# A nanobody against an SH3b domain, substitution by substitution

We begin with a nanobody of 113 residues, modelled against an SH3b domain-containing protein from Rhodobacterales. Every structure and binding effect here is computed, with no experimental measurement behind it.

The target: MLRHFLLASALAGVATLAGANDLDVPITENPYRDCEAAWYSIGQVQGLNPDGDGFLSVRSGPGSHFRKLDEVYNGDRLTIYEARGDWFGVVYRDDGSDFGCSTTPRPLPYRFKGWVHRNWVRVLDIG

The starting nanobody: QVQLQESGGGLVQAGGSLRLSCAASGNTFILLIVGWYRQAPGKEREFVAAISLNGRTRYADSVKGRFTISRDNAKNTVYLQMNSLKPEDTAVYYCASLIEGYWGQGTQVTVSS

Numbering runs sequentially along each chain, without an antibody scheme.

Look at how the nanobody sits. In CDR1, L32 lies against the target's hydrophobic strand residues I80, F88 and V123, while F29 rests on target G85, D86 and R118. CDR2 meets the target's C-terminal tail, around D125 and G127. In CDR3, I99 lies along target Y40, Y81 and E82, with a backbone-to-backbone hydrogen bond to A83. Framework residues F47 and W103 touch target D34 and Y32, respectively.

Each mutant is built on the best design so far, which we call the template, and compared with it.

## 1. L53->P and E100->G

In CDR2, L53 rests on target V123; in CDR3, E100 grazes target A83. On this prediction, the pair would make binding much weaker. The mutant has no reliable placement. Proline restricts the backbone and glycine loosens it, so either might disturb its loop.

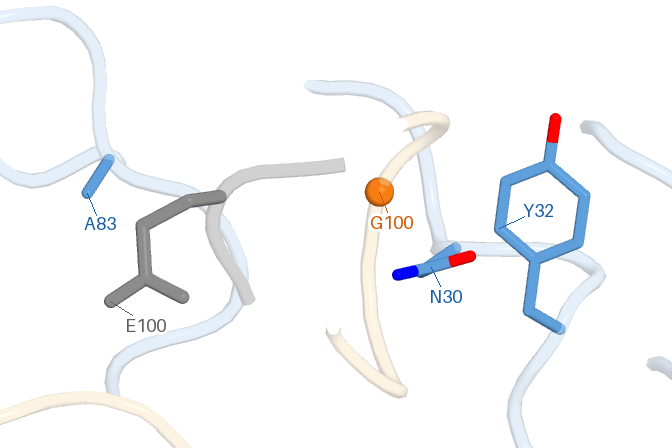
E100->G laid onto the template's pose near target Y32 and A83, with the old side chain gray, the new orange and the target blue. These views use one predicted model apiece and draw its polar contacts as dashes; the text goes by what most predictions agree on, which may be fewer bonds.

## 2. I30->W, L32->M and N54->K

I30 brushes target R118, L32 sits on the hydrophobic patch, and N54 leans on target D125. For these substitutions, the model expects binding to fall sharply. W30 and M32 keep their predecessors' contacts. K54 bonds to D125 through its backbone but brings positive charge near target R122, a plausible repulsion. Meanwhile, F29 loses target D86 and L53 loses target V123.

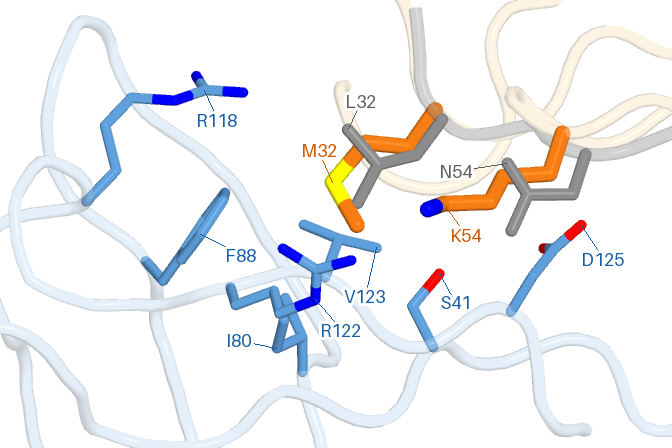
L32->M and N54->K, with target I80, F88, R122, V123 and D125.

## 3. I33->G and R58->N

Both residues make only glancing contact: I33 in CDR1 with target Y40 and S41, R58 in CDR2 with target E36 and A38. The predicted outcome is a large loss of binding. No dependable pose emerges. Such light contacts explain little, though I33 may help support its own loop.

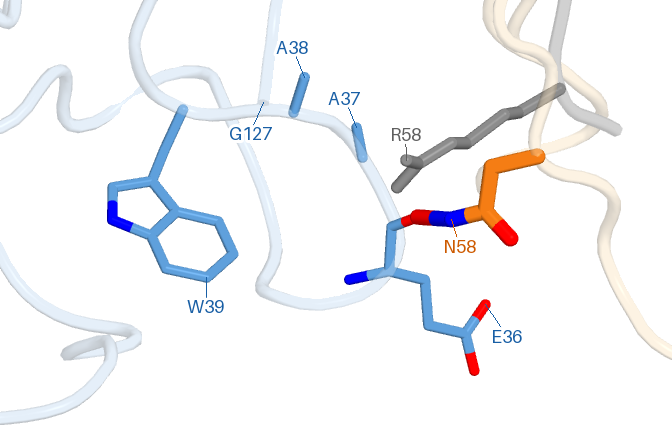
R58->N near target E36, A37 and A38.

## 4. I33->P and R58->N

We start from the same light contacts, now with proline at 33. Scoring this mutant suggests far poorer binding. Again the model cannot place it with confidence. Proline removes a backbone hydrogen-bond donor, but both mutants carry R58->N, so we cannot single out position 33.

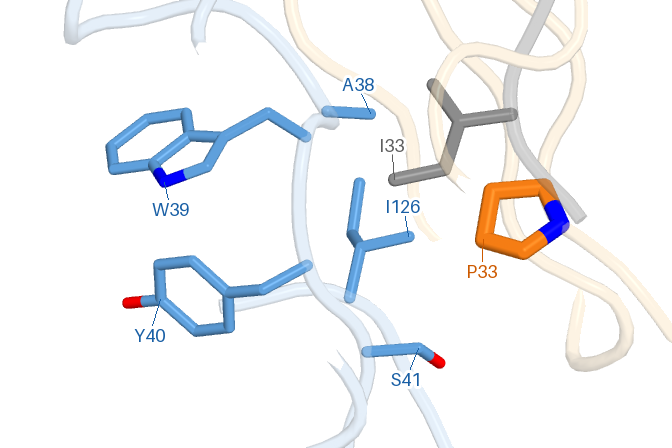
I33->P near target A38, Y40 and S41.

## 5. L32->P, A50->M and E100->M

L32 meets target I80, F88 and V123; A50 in CDR2 has no steady partner; E100 skims target A83. This mutant is predicted to bind far less well than the template. Its pose is uncertain. Proline probably cannot cover the patch as leucine does, although either methionine could contribute.

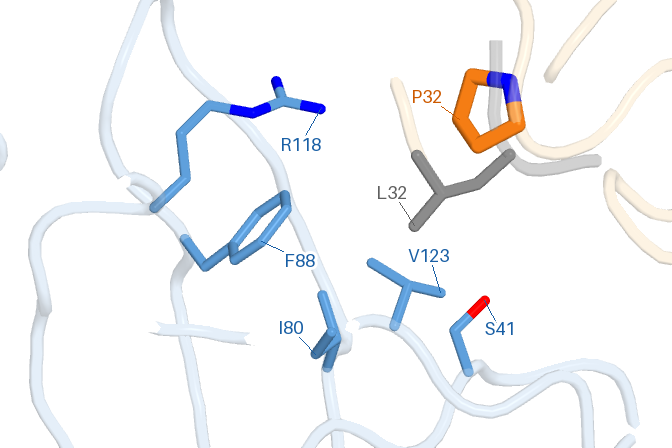
L32->P laid onto the template's pose, with target I80, F88 and V123.

## 6. L32->F and I33->V

Both side chains stay hydrophobic, one at L32's patch and one where I33 brushes target Y40 and S41. It would seem from the model that the pair leaves affinity much lower. We get no trustworthy pose. Perhaps the patch needs leucine's particular shape, though the shortening at 33 may also matter.

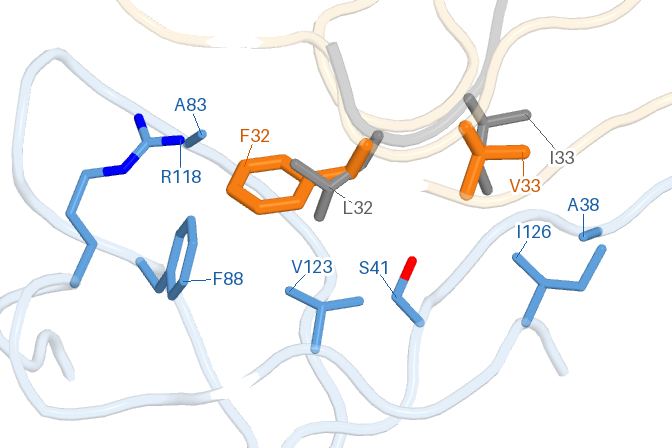
L32->F and I33->V, with target S41, F88 and V123.

## 7. S52->M and R56->I

These are polar CDR2 contacts: S52 hydrogen-bonds to target D125, and R56 to the backbone of target G127. On this prediction, replacing them would make binding stronger. M52 now lies against target A38 and D125, and I56 against G127. Nonpolar contact seems to repay the lost hydrogen bonds, though we cannot divide the credit. This mutant becomes the template.

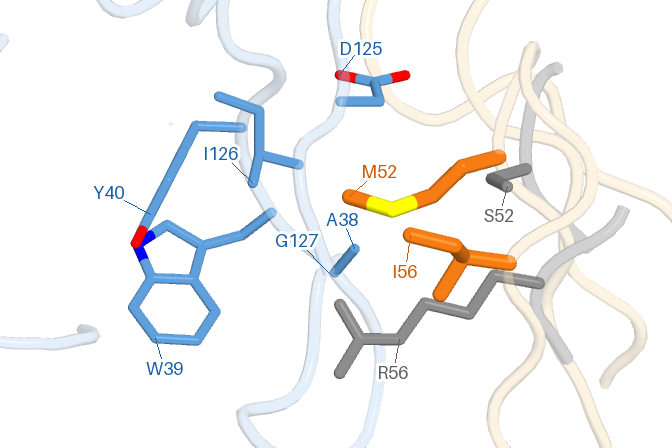
S52->M and R56->I, with target A38, D125 and G127.

## 8. L98->W and I99->V

In this template's CDR3, L98 touches target R33. I99 spans target Y40 and I80 through A83, keeping its backbone bond to A83. Here the model expects binding to drop steeply. No convincing pose remains. Tryptophan may crowd the loop, or valine may be too short to cover that strand.

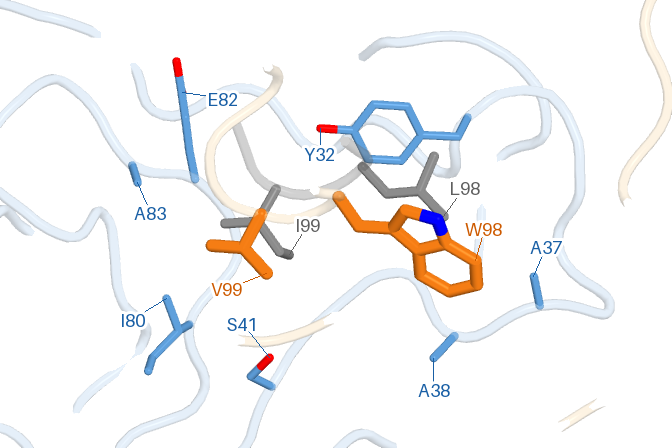
L98->W and I99->V, with target Y32, I80, E82 and A83.

## 9. I33->L and R58->N

I33 now rests on target A38 and Y40, while R58 skims target E36, A37 and A38. The computed outcome is a large loss of binding, with no settled pose. Leucine has isoleucine's size, so branching could matter. But R58->N is present again, and shortening and neutralizing that side chain near an acidic loop could equally be responsible.

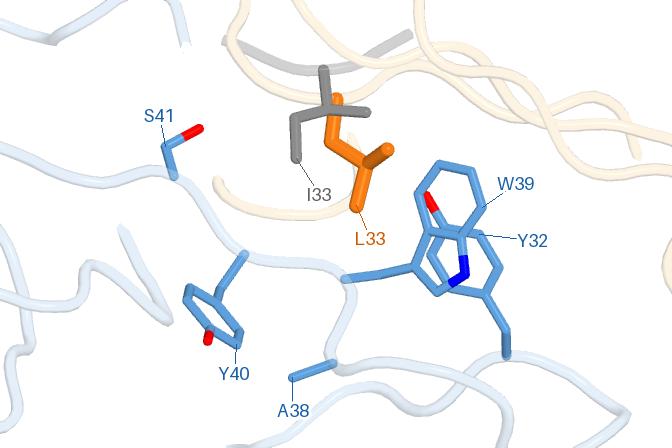
I33->L near target A38 and Y40.

## 10. I30->L and N54->P

I30 grazes target R118; N54 lies against target D125 and hydrogen-bonds to its backbone. Scoring the pair suggests poorer binding. L30 still grazes R118, and P54 touches D125 without the hydrogen bond. I56 gains target D125 and I126, but I33 loses target Y40 and L53 loses target V123. Proline has no backbone NH to donate, which may matter in this turn.

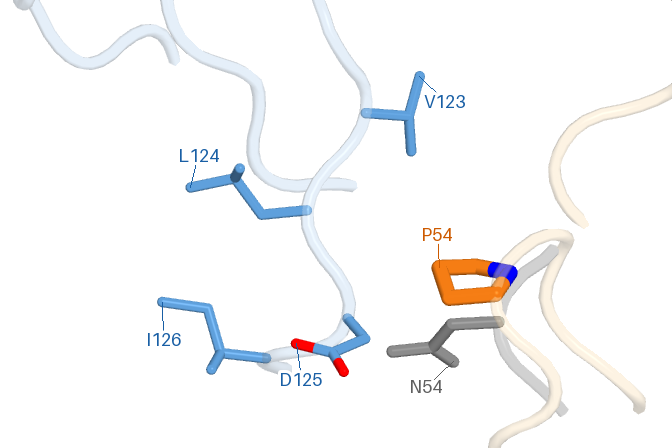
N54->P beside target V123, D125 and I126.

## 11. F29->Y and E100->F

F29 rests on target R118, and E100 only brushes target A83. This mutant falls far short of the template in predicted binding. It cannot be positioned reliably, so contacts offer no explanation. Tyrosine adds just a hydroxyl, whereas E100->F trades a charge for a greasy ring, but neither is tested alone.

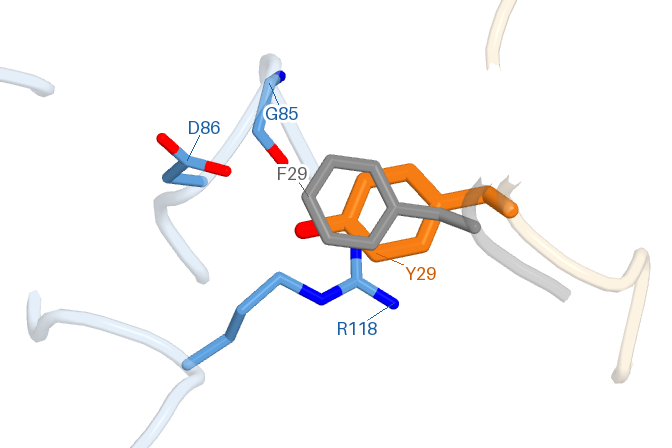
F29->Y laid onto the template's pose, with target G85, D86 and R118.

## 12. L32->Y and R58->T

We return to L32 on the hydrophobic patch and R58 at the edge of target E36 through A38. The computed affinity would seem to end up much lower, and the pose is unresolved. A polar-tipped ring may fit the patch badly, and threonine, like asparagine, gives up the positive charge at 58.

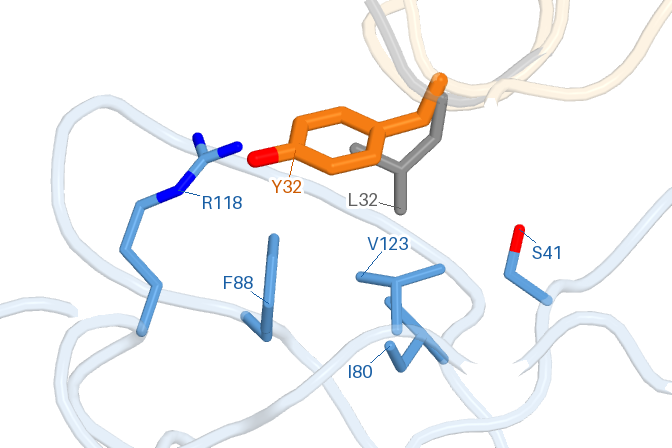
L32->Y laid onto the template's pose, with target I80, F88 and V123.

## 13. F29->D and I33->M

F29 lies against target R118, and I33 against target A38 and Y40. On this prediction, the substitutions would make binding far weaker. No clear placement results. Aspartate might pair with R118, but it sacrifices the ring and could be repelled by target D86. Methionine, for its part, lacks isoleucine's branching.

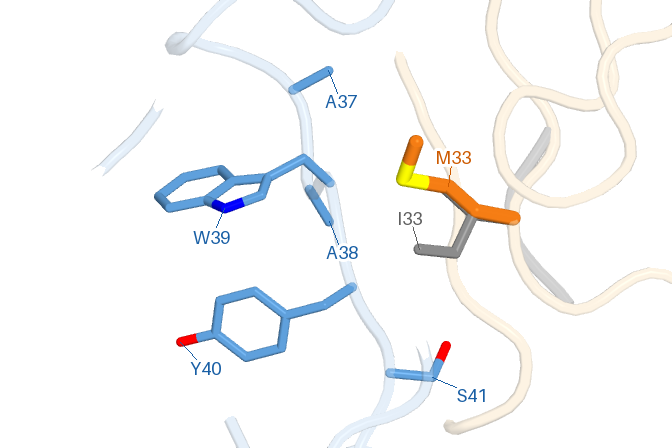
I33->M near target A38 and Y40.

## 14. I30->P, N54->Y and R58->K

I30 skims target R118, N54 bonds to the backbone of target D125, and R58 grazes the target loop at E36. For this trio, the model expects binding to rise. P30 still skims R118, and K58 keeps the charge without a steady contact. Y54 lies against D125 and bonds to it through its backbone, as G55 and I56 now do too. M52 exchanges target A38 for I126. A better-seated CDR2 turn is the likely reason, though no substitution is isolated. All three enter the template.

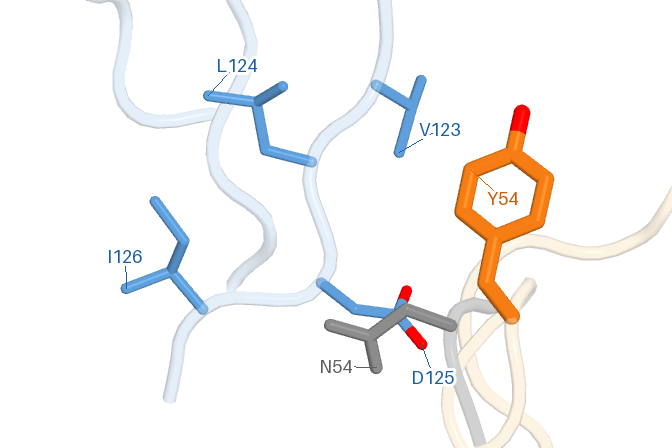
N54->Y beside target L124, D125 and I126.

## 15. F29->W and M52->Q

F29 touches target D86 and R118; M52 touches target D125 and I126. The predicted outcome is a gain in binding. W29 hydrogen-bonds to D86 and lies against target R118 and N119. Q52 stays on D125 and bonds to the backbone of I126. Both side chains combine reach with a hydrogen-bonding group, which probably outweighs I33 losing target Y40 and I99 losing target I80. We carry both forward.

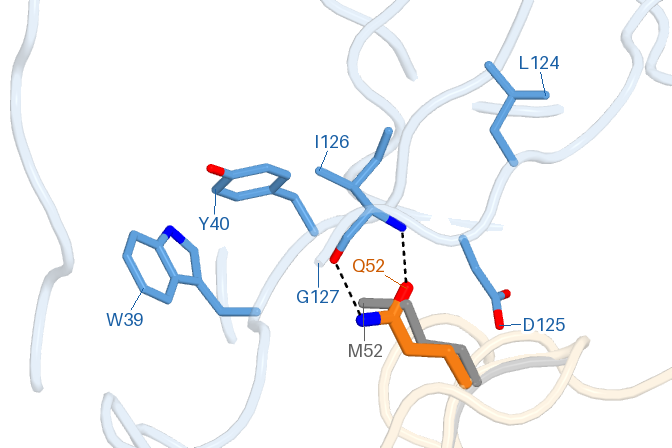
M52->Q beside target D125, I126 and G127.

## 16. Y54->F, L98->Y and G101->Y

Y54 rests on target D125 and bonds to it through its backbone. In CDR3, L98 now brushes target Y32, A37 and A38, and G101 has no steady partner. Scoring this mutant suggests much poorer binding, with no credible pose. Phenylalanine could keep that backbone bond, so crowding from the CDR3 tyrosines seems the likelier cause.

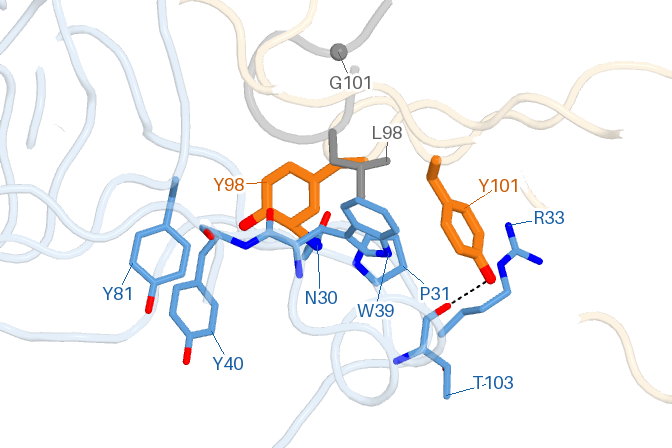
L98->Y and G101->Y, with target P31, R33, Y40 and Y81.

## 17. L53->N and E100->W

L53 touches target V123 and bonds through its backbone to target D125; E100 still skims target A83. This mutant is predicted to underperform the template by a wide margin, and its placement is doubtful. Asparagine is a poor partner for valine, and E100 may matter in ways its contacts do not show.

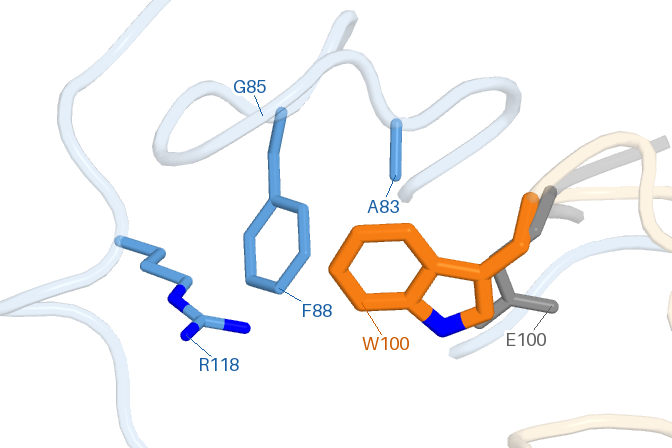
E100->W near target A83, G85 and F88.

## 18. L32->F and I33->F

L32 remains on target I80, F88 and V123, with I33 on target A38. In the model, it would seem that two phenylalanines leave affinity far lower. No firm pose appears. Adjacent rings may not fit where branched aliphatic side chains do.

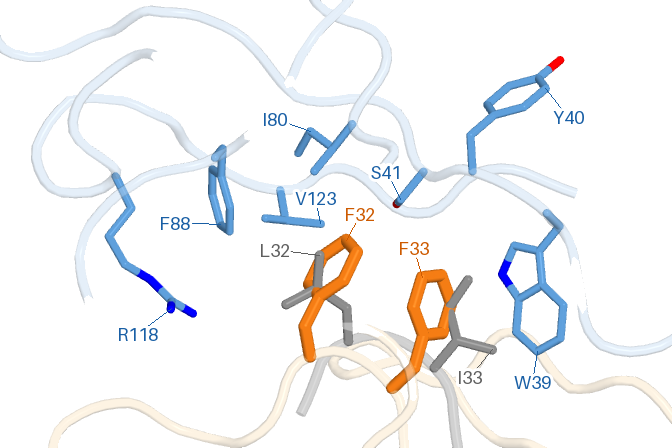
L32->F and I33->F, with target Y40, I80, F88 and V123.

## What this target asks of a binder

The best design is mutant 15, with a confidently modelled interface and far better predicted binding than the start. It carries F29->W, I30->P, S52->Q, N54->Y, R56->I and R58->K.

Its sequence: QVQLQESGGGLVQAGGSLRLSCAASGNTWPLLIVGWYRQAPGKEREFVAAIQLYGITKYADSVKGRFTISRDNAKNTVYLQMNSLKPEDTAVYYCASLIEGYWGQGTQVTVSS

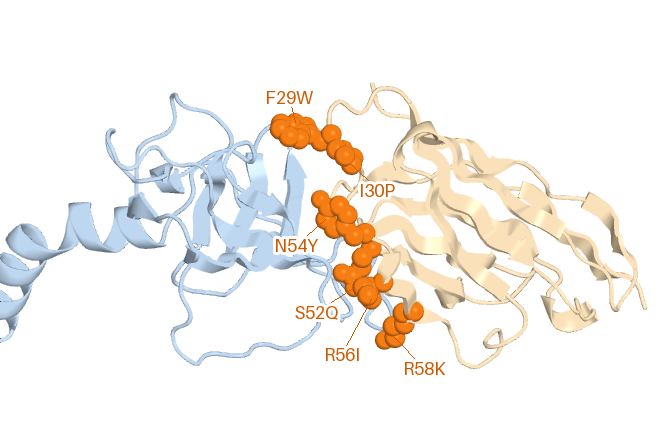
The final complex, target pale blue and binder pale orange, with side chains that differ from the start as orange spheres.

The predictions favor an aliphatic core: binder L32 on target I80, F88 and V123, L53 on V123, I33 on target A38, and I99 along target Y40, Y81 and E82, backbone-bonded to A83.

At the target's tail, they favor a CDR2 turn whose backbone, from 53 through 56, bonds to D125, with Y54 and I56 resting against it and a long polar Q52 reaching the backbone of I126. At 29, they favor a large ring that can also hydrogen-bond to target D86. Position 58 seems to suit a long basic side chain; in the final model, K58 bonds to the backbone of target E36. The framework completes the interface, with Y37 on target D34, F47 on target E36 and A37, and W103 on target Y32.

They disfavor mutants with rings or proline at 32, proline at 53 or 54, positive charge near target R122, added bulk in CDR3, or replacements for I33 or E100. Because substitutions always come in groups here, these warnings apply to combinations, and the part each residue plays remains an inference.